A site that mixes exposed hydrophobic side chains with acidic and polar ones asks a binder to cover the former while leaving the latter with water or a hydrogen-bond partner. That was the problem posed to a 123-residue nanobody by the Pru domain of rpn1302, the Schizosaccharomyces pombe homolog of the proteasomal ubiquitin receptor ADRM1. All structures and binding outcomes here were computed, and none was measured.

Target sequence: RGKYGLVSVKAGKLQRKPGTNILQADHRKGVIYMQMASDELLHFYWKERARVSREVEDDYIIFPEEAEFIKIDECTTGRVYALKFKSSSQIHFYWMQEYSDEKDKETASLINQLIADP

Starting nanobody: DVQLVESGGGLVQPGGSLRLSCAASGFTFDPYLLGWFRQAPGKEREFIGAISWRKGYTFYAISEKGRFTISRDNSKNTLYLQMNSLRPEDTAVYYCAKFSGGSYRNVESYDYWGQGTLVTVSS

Folding the sequences together gives this model.
Amino acid sequence: RGKYGLVSVKAGKLQRKPGTNILQADHRKGVIYMQMASDELLHFYWKERARVSREVEDDYIIFPEEAEFIKIDECTTGRVYALKFKSSSQIHFYWMQEYSDEKDKETASLINQLIADP
Amino acid sequence: DVQLVESGGGLVQPGGSLRLSCAASGFTFDPYLLGWFRQAPGKEREFIGAISWRKGYTFYAISEKGRFTISRDNSKNTLYLQMNSLRPEDTAVYYCAKFSGGSYRNVESYDYWGQGTLVTVSS
């Protein structure tokens, strides 16, 4: 599956309440997936799983080593990760929605490997 | 070191057309992605669109209705914005910018900006 579906994981979004450290879940069931698109750039996508259209809601272009996908340990009630950009204040929060958490760390490691060397 | 200079702005009548240019220097011929934004009086900067430099793939704002076309000429290190069927609400300062990663629709994803060129659409 080289060109399509370099990694794929069921995940929802969270949004930070302005001016607070409180994250509120977007209740939708979604998916993160990454591709080296035909523009020859690494894309990090999010879309709602129920949506029949192939149109993605979020499309982030990540240059090598310019972001990291990290577990948010302060959120003890969930499986929360963040995509954090290194050269800006951009940060996007996700909660893992796979049936079991047993592959969460492996998936995050793969995402980071792809960011480092796509 | 990176420098972006917009030109081609001016006064135009409704229904008219303008072509804006952005001369780019101070980086390699592959800046990966360059974008166009605009800022109307009293408003925040608004994403118009972007182009991948090597392959020429374009990304337009969701609200874009096909009146604007982004292109580039690698041999001149120049980015273009062709604007057609201009309306008074298109009056703004137009900026080109260099992408640094993230959402290409987000102003925070751009680390170098030109000083802007004013476009006024009025009778």

Numbering is sequential along each chain and follows no antibody scheme. Every change was made in the binder, and the starting design served as the first lead.

The first design combined Y57S, G101S, R105S and E108D. Y57 lay against target D39, the G101 backbone hydrogen-bonded to target Q90, E108 rested on Q90, and R105 had no steady partner. Predicted binding was essentially unchanged, and the changes were dropped. S101 reached target F85 and S87, but S57 hardly met D39 and binder Y104 lost its hydrogen bond to target D59, so gains and losses may have cancelled.

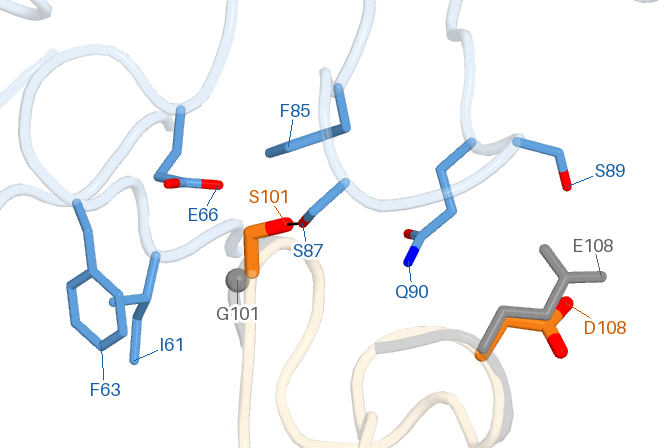
G101S and E108D near target F85, S87 and Q90, with old side chains gray, new ones orange and target residues blue. Throughout, dashed lines are the polar contacts of just the one model drawn; the description keeps to bonds found in a majority of the models.

The next design paired Y57I, at the CDR2 contact with target D39, with G101S, at the CDR3 backbone contact with target Q90. A slight predicted gain made it the current lead. I57 preserved the D39 contact, while S101 kept the Q90 bond and added packing against target F85. Serine probably filled space that glycine had left open, although neither change was tested alone.

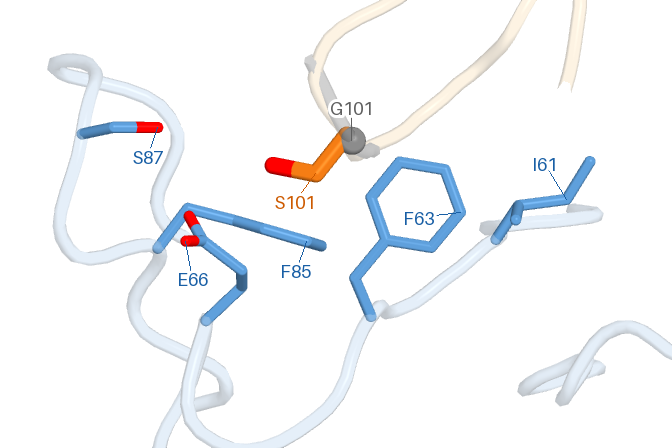
G101S beside target F63, E66, F85 and S87.

P31R and F99L followed. P31 in CDR1 made no steady contact, whereas F99 in CDR3 covered target I61 and F63. This was a better predicted binder, and both changes were kept. L99 retained those partners, and R31 only grazed the target. Binder S101 traded its Q90 bond for one to the F63 backbone, binder N106 bonded to Q90, and binder L33 met target L41. The smaller leucine may have let the loops settle more closely.

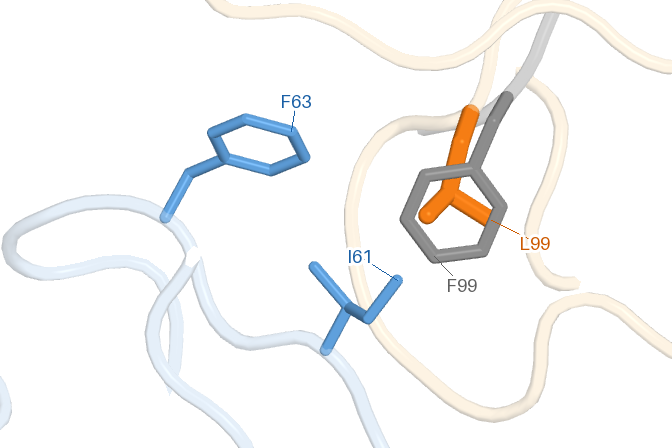
F99L with target I61 and F63.

S52M and L99Y altered a CDR2 serine skirting target D39 and L41, and the leucine over target I61 and F63. The pair was computed to be highly unfavorable. No reliable binding arrangement emerged, so contacts could not explain the loss; crowding by either larger side chain was plausible.

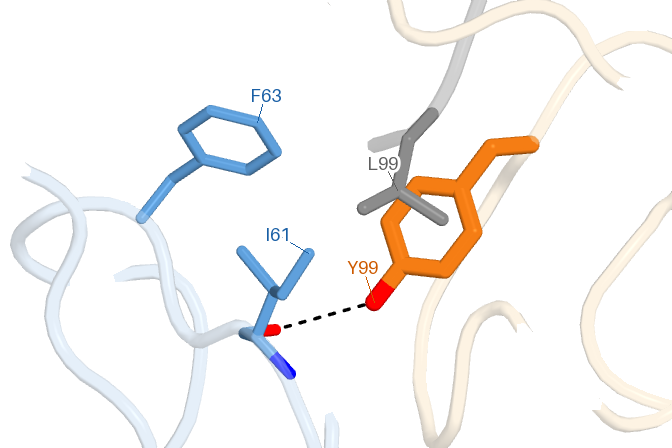
L99Y with target I61 and F63.

Another design carried R31I, L33I, Y104P and E108D. R31 brushed the region around target L41, L33 rested on L41, Y104 bonded to target D59 while lying against D59 and I61, and E108 touched target Q90. The predicted loss was large. I33 reached both L41 and I61, but P104 kept only I61, and binder F59 left target H43. Proline restricts the backbone and may have distorted CDR3, though its effect was not isolated.

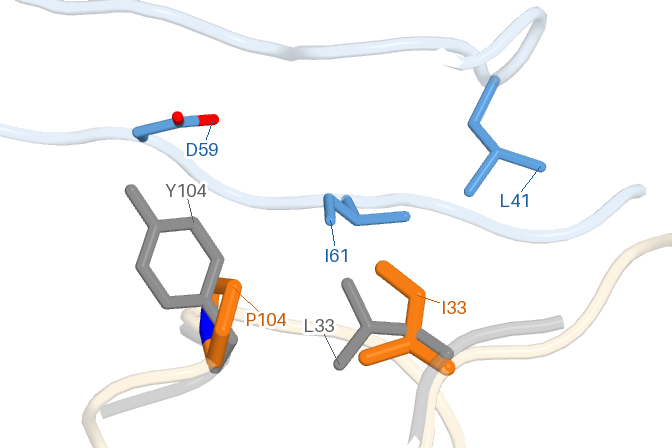
L33I and Y104P near target L41, D59 and I61.

L33V and S103F changed residues lying against target L41 and Y60, respectively. The result was a much poorer predicted binder. F103 still met Y60, but V33 made only marginal contact, binder Y104 left target D59, and binder F59 left target H43. A bulky ring at 103 may have displaced the adjoining stretch of CDR3.

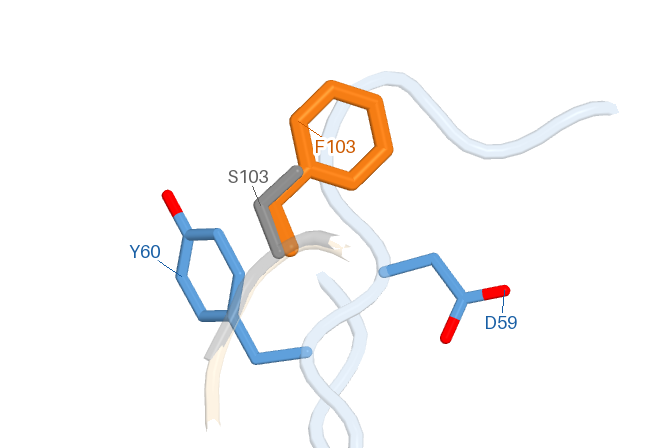
S103F beside target D59 and Y60.

Y32F and Y104V replaced a tyrosine that skimmed target F63 and another that engaged target D59 and I61. Computed binding stayed about level, and the current lead stood. F32 remained peripheral, V104 touched only I61, and binder F59 again lost target H43. The D59 and H43 contacts therefore seemed dispensable, making them weak explanations for the preceding losses.

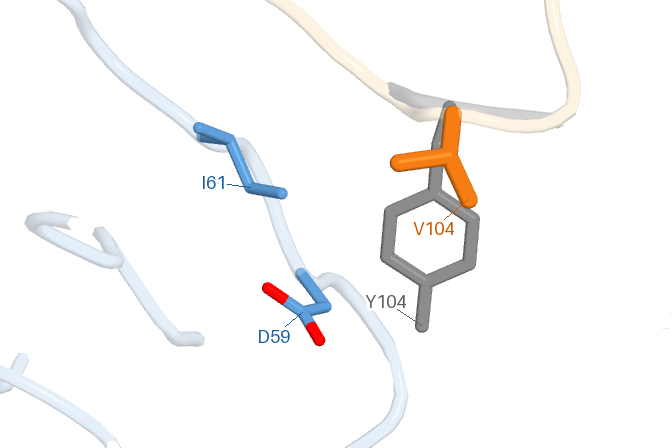
Y104V with target D59 and I61.

Y32F and L33V were then combined with S100A and N106S. Y32 grazed target F63, L33 rested on target L41, S100 lay loosely by target F63, E66 and S87, and N106 bonded to target Q90. The set was computed to be slightly favorable and became the current lead. All four new residues touched the target only lightly, so the contacts did not explain the gain. Tolerance of V33 here did point to S103F as the likelier cause of the earlier loss.

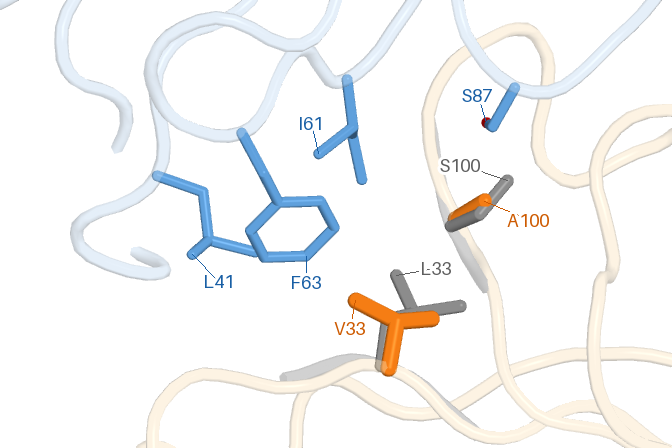
L33V and S100A near target L41, I61, F63 and S87.

Within CDR3, A100S, S101Q, E108S and S109G came together. A100 skirted target F63 and S87, S101 bonded to the F63 backbone and lay against target E66 and F85, and E108 and S109 engaged target Q90. A large predicted loss followed. Q101 formed hydrogen bonds to E66, S87 and Q90 but lacked the F63 bond, while S108 and G109 scarcely reached Q90. The new bonds perhaps could not replace the close fit of the original side chains.

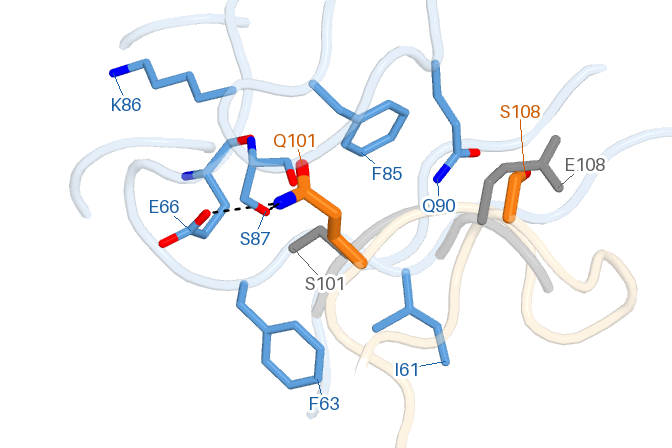
S101Q and E108S among target F63, E66, F85, S87 and Q90.

F29L, R31T, A100S and E108D made up the next design. F29 had no steady partner, R31 grazed target E40, L41 and F63, A100 grazed target F63 and S87, and E108 rested on target Q90. It was a poorer predicted binder. D108 kept Q90 and binder S52 gained a bond to target D39, but binder L99 lost F63. The changes may have indirectly loosened the hydrophobic packing.

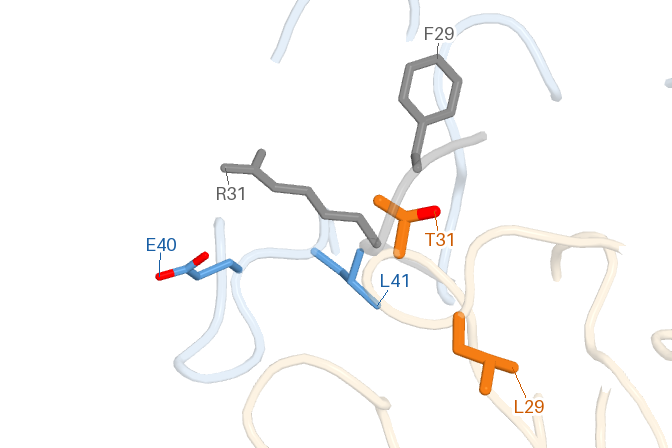
R31T and F29L with target E40 and L41.

S52Y, R54H, A100T and S109T spanned CDR2 and CDR3. S52 and A100 made glancing contacts, R54 formed a salt bridge with target E40, and S109 bonded to target Q90. The combination was computed to be strongly unfavorable and gave no dependable pose to interpret. As in the S52M design, position 52 had grown, which hinted at limited room there without establishing it.

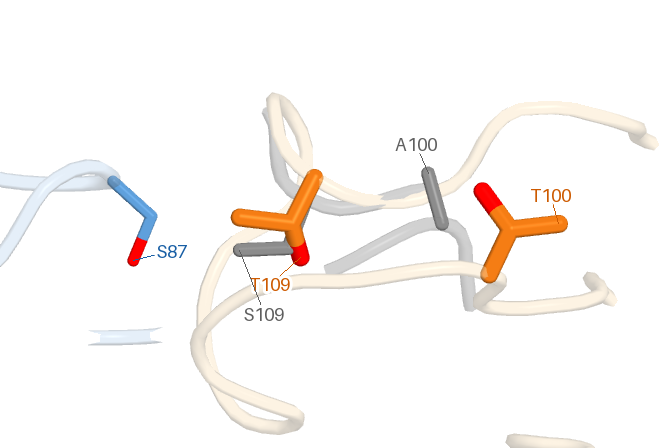
S109T and A100T with target S87, the old binder superimposed on the new pose.

G102V and E108H replaced the glycine whose backbone hydrogen-bonded to that of target I61, and the glutamate against target Q90. The predicted loss was severe, and the binder could not be placed with confidence. Pairing with the target strand may require glycine's small size or its unusual range of backbone angles, though H108 could also have contributed.

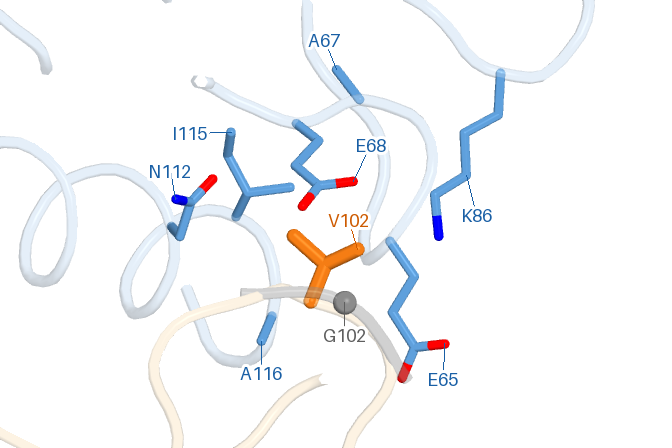
G102V with target E65, A67, E68 and K86, the old binder superimposed on the new pose.

R54S and K55R changed the CDR2 residues that formed salt bridges with target E40; K55 also lay against target D39. There was no appreciable predicted gain or loss, and neither change was kept. S54 hardly touched the target, while R55 preserved the lysine's contacts. A positive charge at 55 appeared sufficient for this acidic patch.

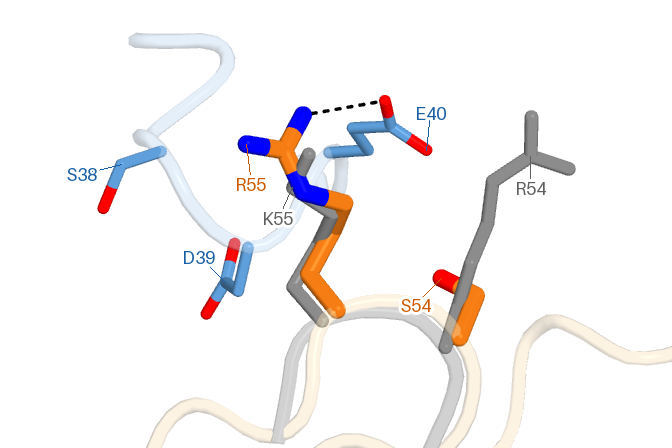
K55R and R54S beside target S38, D39 and E40.

V33F and S109Q altered a valine at the fringe of target L41, I61 and F63, and the serine bonded to target Q90. This design was a far poorer predicted binder. F33 packed against L41 and I61, but Q109 touched Q90 without a hydrogen bond, and binder E108 lost Q90. The ring may have been too bulky, or the disruption around Q90 may have outweighed the added packing.

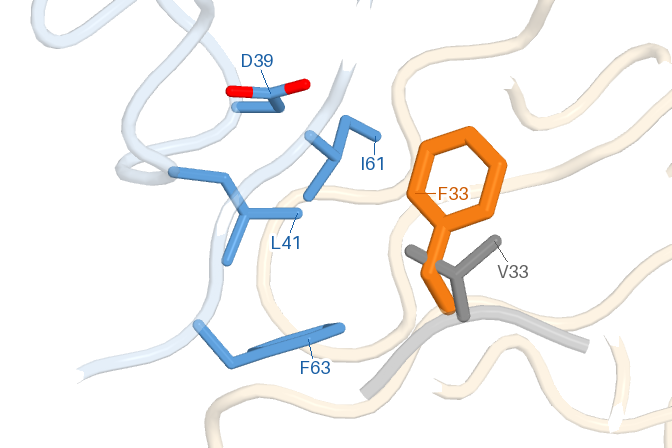
V33F among target D39, L41, I61 and F63.

G102I and Y104R changed the glycine paired with the backbone of target I61 and the tyrosine against target D59 and I61. They brought a large predicted loss, with no trustworthy pose. As with G102V, a branched side chain may have obstructed backbone pairing, although the effect of R104 could not be separated.

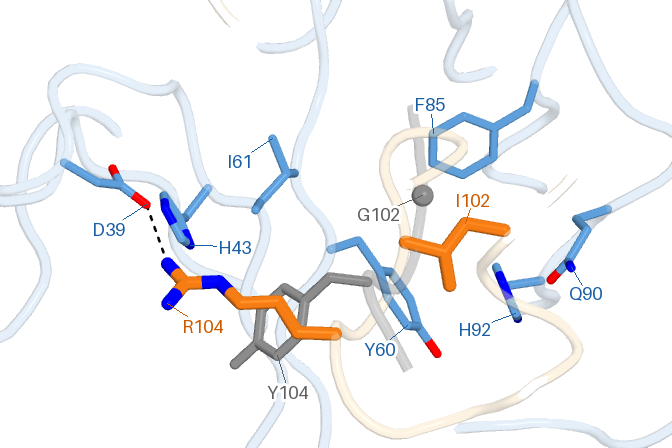
G102I and Y104R with target residues including Y60, I61, F85 and Q90.

The best design overall carried P31R, Y32F, L33V, Y57I, F99L, S100A, G101S and N106S. It was a far better predicted binder than the start, with a confidently modelled interface.

Final nanobody: DVQLVESGGGLVQPGGSLRLSCAASGFTFDRFVLGWFRQAPGKEREFIGAISWRKGITFYAISEKGRFTISRDNSKNTLYLQMNSLRPEDTAVYYCAKLASGSYRSVESYDYWGQGTLVTVSS

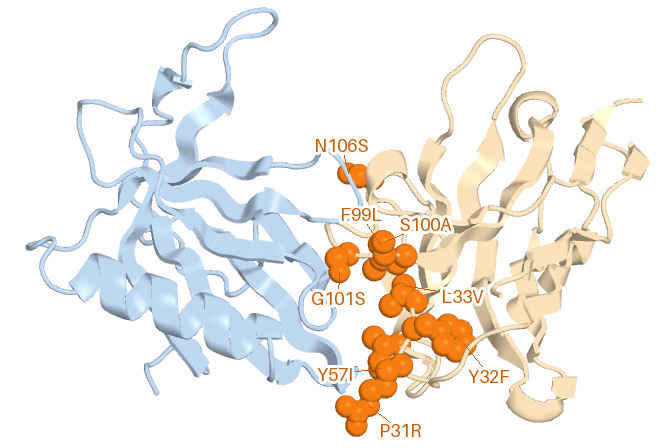
The final complex, with the target pale blue, the binder pale orange and side chains that differ from the start as orange spheres.

The predictions favored an interface carried by a close-fitting CDR3: leucine at 99 over target I61 and F63, serine at 101 bonded to the F63 backbone, and glycine at 102 paired with the I61 backbone. Small S103 lay against target Y60, and position 104 accepted tyrosine or valine against I61. Target Q90 was best served by packing from binder E108 and a hydrogen bond from binder S109. In CDR2, the predictions favored a basic residue at 55 facing target E40 and isoleucine at 57 against target D39.

The changes to avoid, all inferred from designs with several changes, were bulk at binder positions 33, 52 and 103, branched residues at 102, proline at 104, and replacement of serine at 101 or 109. Extra contacts elsewhere did not by themselves make a better predicted binder.